# Mutating a nanobody against a pithovirus cupin domain

The surface this nanobody covers on its target, a cupin domain protein from pithoviruses, consists of loops and neighbouring strands that mix nonpolar and charged side chains.

Target sequence: MDTTDLVLDLNQSALRNEAYRHAIITTSKTQLVLMTLKLAEDIGKEIHQEDQFIYIVQGKGTAKLWLKTKNGKEIENTYNIYPGISITIPSGTWHNIINSGDIKMKLYTIYSPPEHDEDTYQETKPG

Starting nanobody: QVQLQESGGGVVGPGGSLRLACAFSGRTSSILIMAWFRQTPGEERDFVAAIALASGSTSYGDFVEGRFTITRDNAKNTVNLQMNFLKPEDTADYYCAALAYDPRGSVRHYWGQGTQVTVSS

Structure prediction before any mutation:
Amino acid sequence: MDTTDLVLDLNQSALRNEAYRHAIITTSKTQLVLMTLKLAEDIGKEIHQEDQFIYIVQGKGTAKLWLKTKNGKEIENTYNIYPGISITIPSGTWHNIINSGDIKMKLYTIYSPPEHDEDTYQETKPG
Amino acid sequence: QVQLQESGGGVVGPGGSLRLACAFSGRTSSILIMAWFRQTPGEERDFVAAIALASGSTSYGDFVEGRFTITRDNAKNTVNLQMNFLKPEDTADYYCAALAYDPRGSVRHYWGQGTQVTVSS
């Protein structure tokens, strides 16, 4: 890990990012990833054991979280997201992020512990 | 809810042009974005182009490089994809998609059946 990247302007990094996914800092317990979604793109409904934090820097869209009720049934919850909104996704929670706005969505996300390879760069959404 | 029907696919030589059309019907007032995706065998769908219906804003996949244009015909409830300077790499099934609210208010993708574009010498 290059220590010169430990302090950075994260909002500007997210705004400049054009890749679908770009892991920019990976430590033993934290991974910082930039993402850009084109119109109508989504990350895709997924679940993982890493805790995840997402922050919306640009664009408007929809976040979906499938949360358990008192009786253990998972129910889809839908949230409008826009610049300044954060989403905290606990381990084992199904979720999706969708660009339902009219410009590219720019966001960053933090995984704990790391989810992707430290050199991850995906110019377009992998299939 | 939302029904989509593509047309206009076919076979052309390299450098040729095709115009795809997607007719949308059903709960059309629920549609936020119309889009085109493409898929080759064994691959996932790739983003081609999108148009936000309210604003008219457009977005294109990087590989398009200015060769394709998405437009909407308000009178006919269609969106069109004009494809120029076609390359063999553009050979794929092209799918129309709508990003729209379902009756419960959740945003969903709706897909057409696809239309084949083949670019061969």

Numbering is sequential along each chain, not by an antibody scheme. The structures and binding effects, however plausible, are predictions rather than measurements.

Initially, the binder's CDR1 and CDR2 loops cover target Leu39, Ala40, Ser100 and Asp102, while CDR3 extends across target Ala40, Asp42, Lys64, Glu76, Ile98 and Ser100. Each variant is compared with the template, the best design so far. Mutations always refer to the binder.

## Ile33Val/Ser59Val/Ser106Arg

As a variant of the starting template, Ile33Val/Ser59Val/Ser106Arg is a much weaker predicted binder. No reliable complex emerges. Valine shortens the CDR1 side chain resting on target Leu39, Ala40 and Ser100, and replaces a CDR2 serine beside Leu39. In CDR3, arginine puts positive charge where serine hydrogen-bonds to target Lys64 and Glu76. Any of these changes could be responsible.

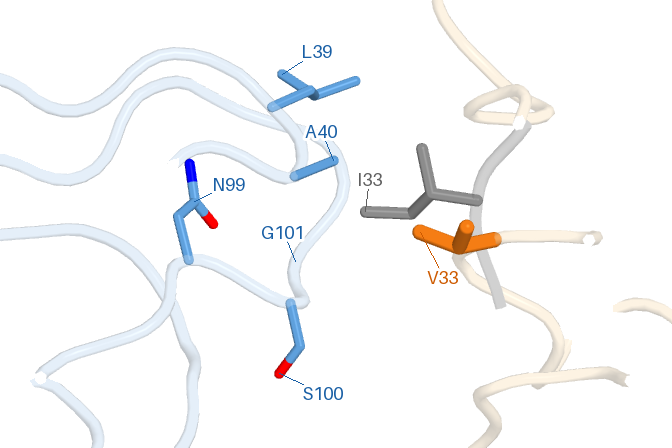
Ile33Val near target Leu39, Ala40 and Ser100, with the old side chain gray, the new one orange and target residues blue. The close-ups each come from a single predicted structure, whose polar contacts are dashed; the text counts only contacts that most of the models share.

## Val107Asn

For Val107Asn, the result is a large predicted loss in binding, with no dependable placement on the target. Binder Val107 makes a backbone hydrogen bond to target Lys64, which asparagine could in principle keep. The side chain therefore seems to matter, perhaps because branched, nonpolar valine favors an extended backbone.

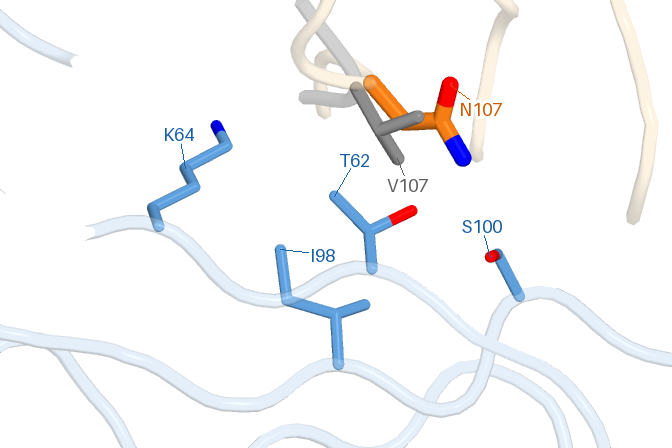
Val107Asn, overlaid on the template's pose, near target Thr62, Lys64 and Ile98.

## Ile33Phe/Ala50Gln/His109Ala

Ile33Phe/Ala50Gln/His109Ala renders the binder far less potent in the model, and its position becomes uncertain. Phenylalanine and glutamine add bulk where binder Ile33 and Ala50 already meet target Leu39. Alanine removes the CDR3 histidine that hydrogen-bonds to the backbone of target Ala40 and touches Asp42. Crowding and lost contact are both possible causes.

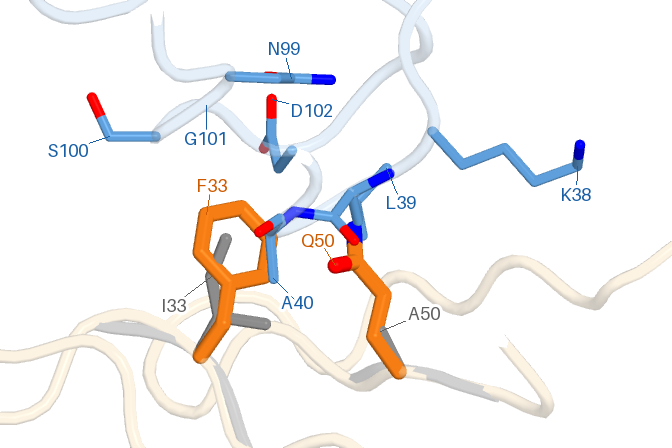
Ile33Phe and Ala50Gln, overlaid on the template's pose, near target Leu39, Ala40 and Ser100.

## Ala52Gln/Ser57Gly/Ser59Lys

Ala52Gln/Ser57Gly/Ser59Lys is expected to be a much weaker binder, lacking a convincing complex. Binder Ala52 and Ser57 both lie against target Asp102; one grows and the other loses its side chain. Lysine replaces the serine on target Leu39, where nearby target Lys38 and Lys104 may repel it.

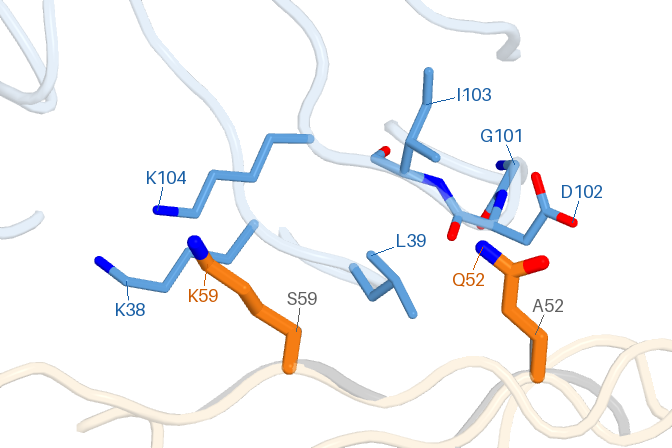
Ser59Lys and Ala52Gln, overlaid on the template's pose, near target Lys38, Leu39, Asp102 and Lys104.

## Ser55Pro/Leu99Phe/Ser106Ala

With Ser55Pro/Leu99Phe/Ser106Ala, computed binding falls sharply and no arrangement is trustworthy. The variant removes the hydroxyls of binder Ser55, which hydrogen-bonds to target Asp102, and Ser106, which bonds to target Lys64 and Glu76. Phenylalanine may also be too large for leucine's place against target Ala40, Ile98 and Ser100.

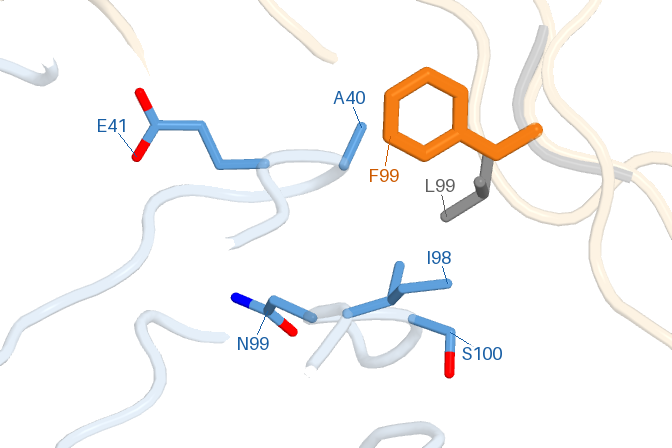
Leu99Phe, overlaid on the template's pose, near target Ala40, Ile98 and Ser100.

## Ile33Glu/Ala50Ser/Ser55Thr

Ile33Glu/Ala50Ser/Ser55Thr makes the binder much less potent by prediction, leaving the complex unresolved. Two nonpolar contacts with target Leu39 turn charged or polar, while threonine adds a methyl group to the hydrogen-bonding partner of target Asp102. Burying glutamate could be costly, though its effect is not isolated.

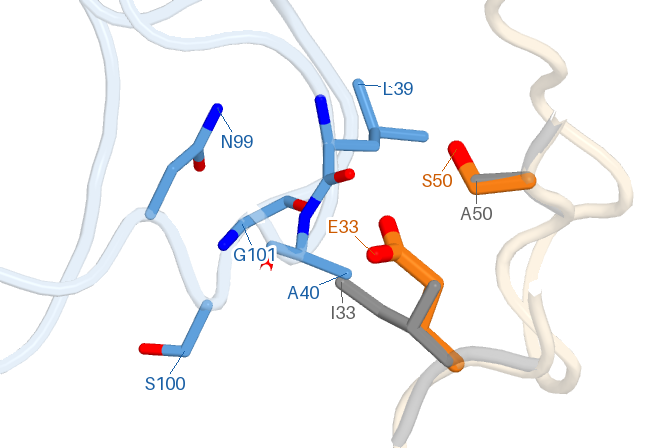
Ile33Glu and Ala50Ser, overlaid on the template's pose, near target Leu39, Ala40 and Ser100.

## Ala35Glu/Ser57Thr/Ser106Gly

Ala35Glu/Ser57Thr/Ser106Gly is a far weaker binder in the model, with no settled orientation. Binder Ala35 only grazes target Ala40, but may leave little room for glutamate. Threonine adds branching beside target Asp102, and glycine strips away the hydroxyl serving target Lys64 and Glu76.

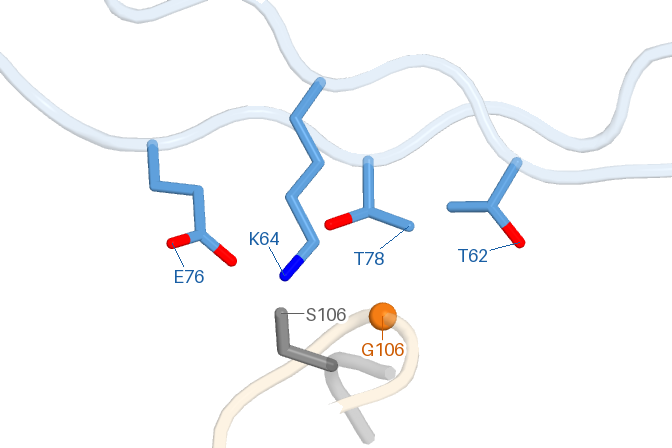
Ser106Gly, overlaid on the template's pose, near target Lys64, Glu76 and Thr78.

## Ser59Trp/Val107Asp/His109Val

The predicted result for Ser59Trp/Val107Asp/His109Val is a steep loss, without a credible complex. Tryptophan brings a large ring to target Leu39, and valine cannot reproduce histidine's hydrogen bond to the target Ala40 backbone. Aspartate replaces the valine beside target Lys64, where asparagine alone was already damaging.

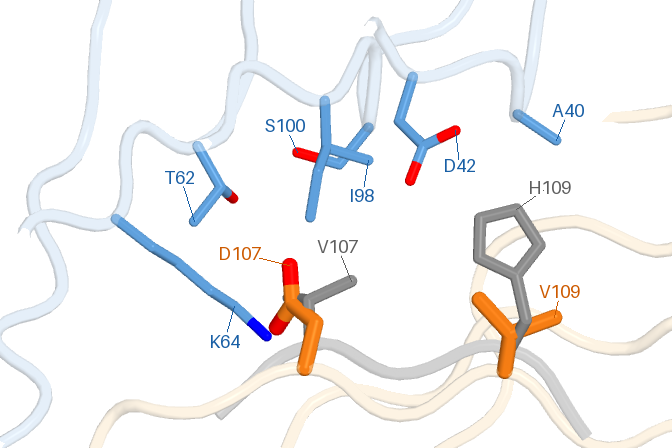
Val107Asp and His109Val, overlaid on the template's pose, near target Ala40, Asp42, Thr62 and Lys64.

## Leu32Pro/Ser55Gly/Ser106Thr

Leu32Pro/Ser55Gly/Ser106Thr greatly lowers computed potency and yields no reliable pose. Proline constrains CDR1 where leucine just brushes target Ser100, and glycine removes the hydroxyl next to target Asp102. Threonine keeps a hydroxyl for target Lys64 and Glu76, though branching might misalign it. The starting design remains the template.

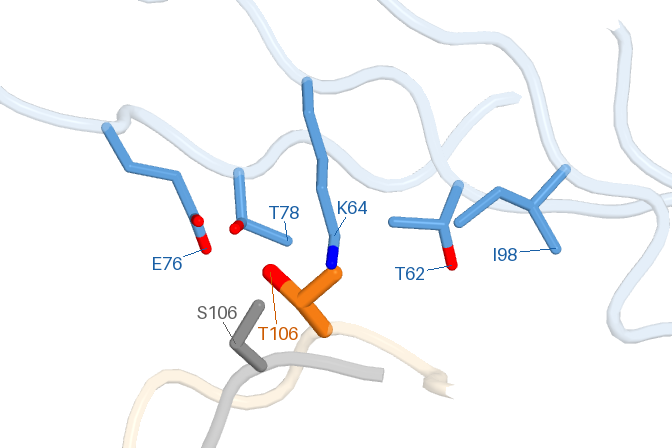
Ser106Thr, overlaid on the template's pose, near target Lys64, Glu76 and Thr78.

## Ser59His

Ser59His is a stronger predicted binder than the template. Histidine keeps the contact with target Leu39 and also reaches target Lys104, which plausibly explains the gain. Elsewhere, binder Ser55 stops packing against target Asp102, and binder Arg108 loses both its salt bridge to target Glu76 and its unfavorable closeness to target Lys64. This variant becomes the template.

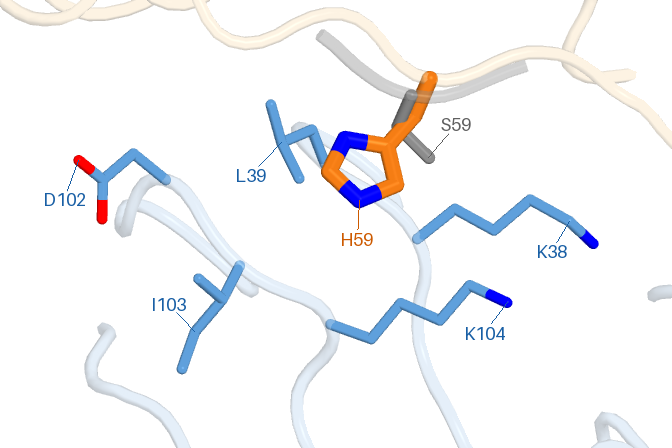
Ser59His near target Lys38, Leu39 and Lys104.

## His59Asp/Arg104Lys/Arg108Glu

For His59Asp/Arg104Lys/Arg108Glu, the result is a large gain in modelled binding. Binder Asp59 retains histidine's contacts, touches target Lys38, hydrogen-bonds to the Leu39 backbone and forms a salt bridge with target Lys104. Binder Glu108 pairs with target Lys64, which arginine scarcely touched, although it lies near the like charge of target Glu76. Binder Lys104 makes no lasting contact, where arginine grazed Glu76.

In the framework, binder Phe47 now meets target Glu41, and binder Asp62 pairs with target Lys38. Matching acids to target lysines probably helps, but the mutations cannot be credited separately. All three enter the template.

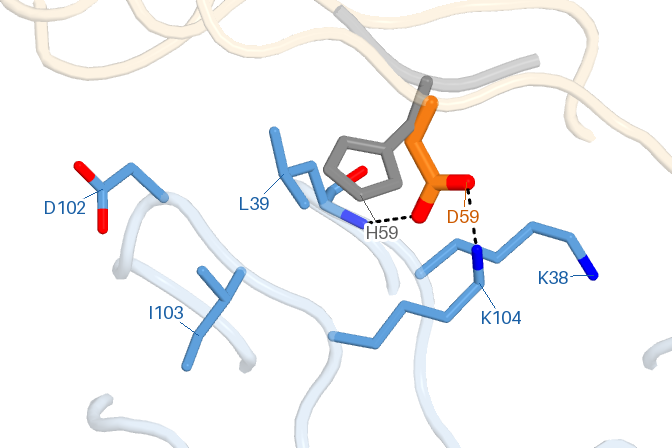
His59Asp near target Lys38, Leu39 and Lys104.

## Leu32Lys/Ser57Thr/Val107Ser

Leu32Lys/Ser57Thr/Val107Ser renders the binder far less potent by prediction. Lysine gains a hydrogen bond to target Ser100, and threonine stays against target Asp102. Binder Ser107 keeps the backbone bond to target Lys64, but trades valine's packing on target Thr62 for a hydrogen bond.

Binder Ser106 now rests on target Thr78 and loses its bond to Lys64. The binder Asp59 salt bridge and the Phe47 contact with target Glu41 also disappear. The new hydrogen bonds apparently do not compensate, and the template stands.

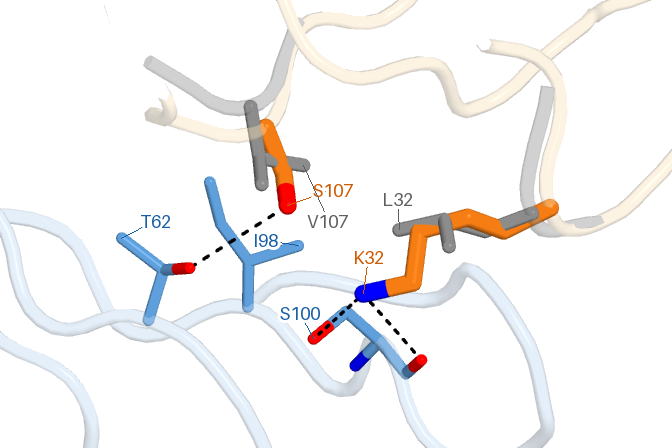
Val107Ser and Leu32Lys near target Thr62, Ile98 and Ser100.

## Ser57Met/Lys104Arg/His109Tyr

Ser57Met/Lys104Arg/His109Tyr is computed to be a stronger binder. Tyrosine preserves histidine's hydrogen bond to the target Ala40 backbone and its contact with Asp42, while the larger ring also lies against target Ala40 and Ile98. The restored binder Arg104 forms a salt bridge with target Glu76. Methionine keeps serine's contact with target Asp102, and binder Ile33 leaves target Leu39. The ring and the salt bridge are both plausible contributors, and all three mutations are carried forward.

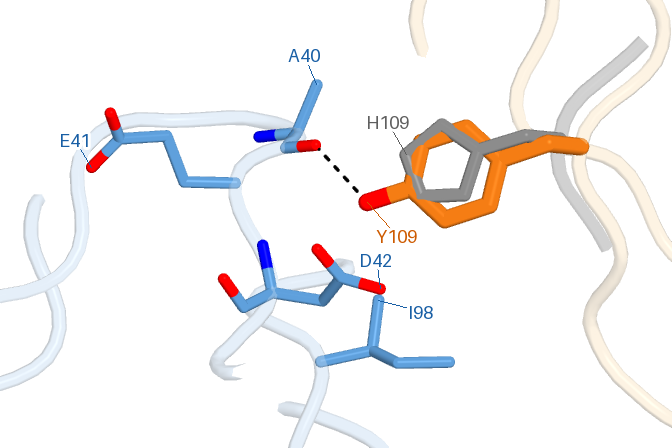
His109Tyr near target Ala40, Asp42 and Ile98.

## Met57Ile/Arg104Ser/Tyr109Leu

Predicted binding for Met57Ile/Arg104Ser/Tyr109Leu falls far below the template's. Isoleucine still touches target Asp102, but neither serine nor leucine holds a steady contact. The salt bridge to target Glu76 is gone, as are tyrosine's hydrogen bond and packing. Binder Ile33 regains target Leu39, while binder Ser106 loses a hydrogen bond to target Thr78. The weakened grip of CDR3 is the likely cause.

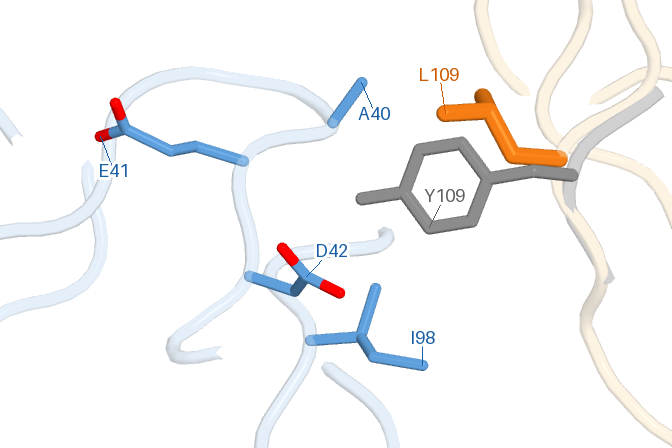
Tyr109Leu near target Ala40, Asp42 and Ile98.

## Ala52Asn/Asp59Ser/Glu108Asp

Ala52Asn/Asp59Ser/Glu108Asp leaves the binder much less potent in the model. Asparagine stays on target Asp102 and adds a hydrogen bond to the target Gly101 backbone. Binder Asp108 keeps the salt bridge to target Lys64 and avoids Glu76.

Serine, however, retains only the packing on target Leu39, giving up the backbone bond and both target lysines. Binder Ser55 also trades its hydrogen bond to Asp102 for simple contact, and binder Leu99 leaves target Ala40. These losses seem to outweigh the gains.

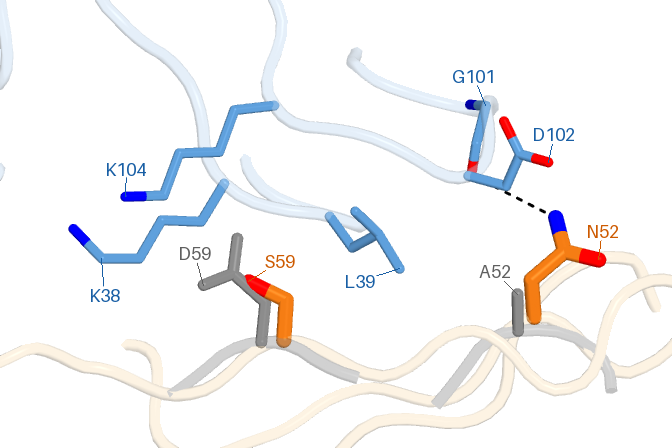
Asp59Ser and Ala52Asn near target Leu39, Gly101, Asp102 and Lys104.

## Ala52Trp/Thr58Tyr/Arg104Asn

Ala52Trp/Thr58Tyr/Arg104Asn is a far weaker predicted binder, with no dependable complex. Large rings replace the alanine against target Asp102 and a threonine that hardly reaches target Leu39, possibly crowding CDR2. Neutral asparagine cannot supply arginine's salt bridge to target Glu76.

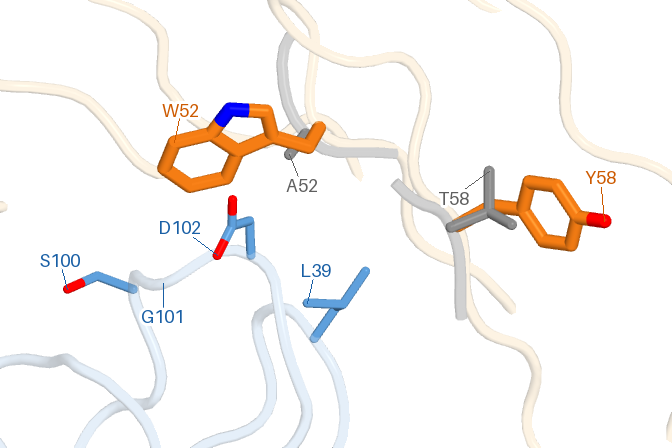
Ala52Trp and Thr58Tyr near target Leu39, Gly101 and Asp102.

## Leu99Asp

For Leu99Asp, the computed result is a large loss, and the binder's placement becomes uncertain. Leucine nestles against target Ala40, Ile98 and Ser100. Aspartate offers less nonpolar surface and would probably bury a charge without a partner. As a lone mutation, it points directly to this position's importance.

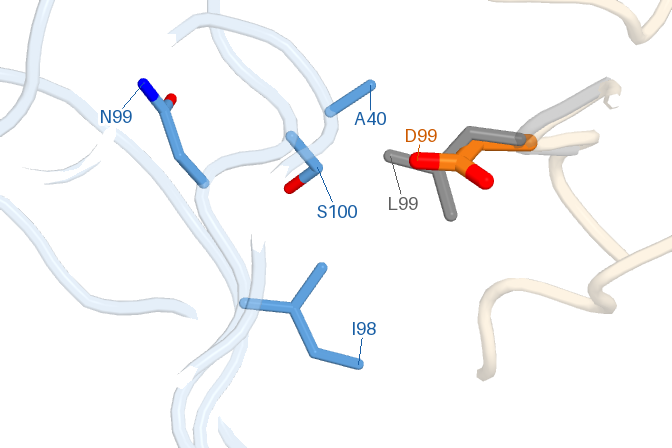
Leu99Asp, overlaid on the template's pose, near target Ala40, Ile98 and Ser100.

## The resulting design

The best design carries Ser57Met/Ser59Asp/Arg108Glu/His109Tyr relative to the start. It is predicted to bind far better, through a confidently modelled interface.

Final sequence: QVQLQESGGGVVGPGGSLRLACAFSGRTSSILIMAWFRQTPGEERDFVAAIALASGMTDYGDFVEGRFTITRDNAKNTVNLQMNFLKPEDTADYYCAALAYDPRGSVEYYWGQGTQVTVSS

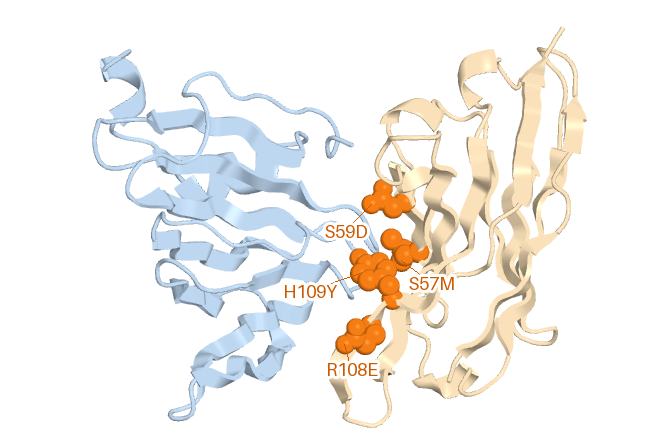
The whole final complex, with the target pale blue, the binder pale orange and side chains that differ from the start as orange spheres.

## What the target asks of a binder

The predictions favor a nonpolar centre bordered by matched charges. At the centre, binder Leu99 and Ile33 cover target Ala40 and Ser100, with Leu99 also on Ile98. Binder position 109 suits a hydrogen-bonding ring, preferably tyrosine, and position 107 suits valine against target Thr62.

Around these, the predictions favor aspartate at binder position 59 for target Lys104 and the Leu39 backbone, an acid at 108 for target Lys64, and arginine at 104 for target Glu76. Binder serines 55 and 106 supply compact hydroxyls for target Asp102 and for target Lys64, Glu76 and Thr78, respectively.

The clearest changes to avoid are Leu99Asp and Val107Asn, each predicted to be very damaging alone. Enlarging binder Ala50 or Ala52, replacing Ile33, or altering either serine also accompanies predicted losses, although only in combination with other mutations.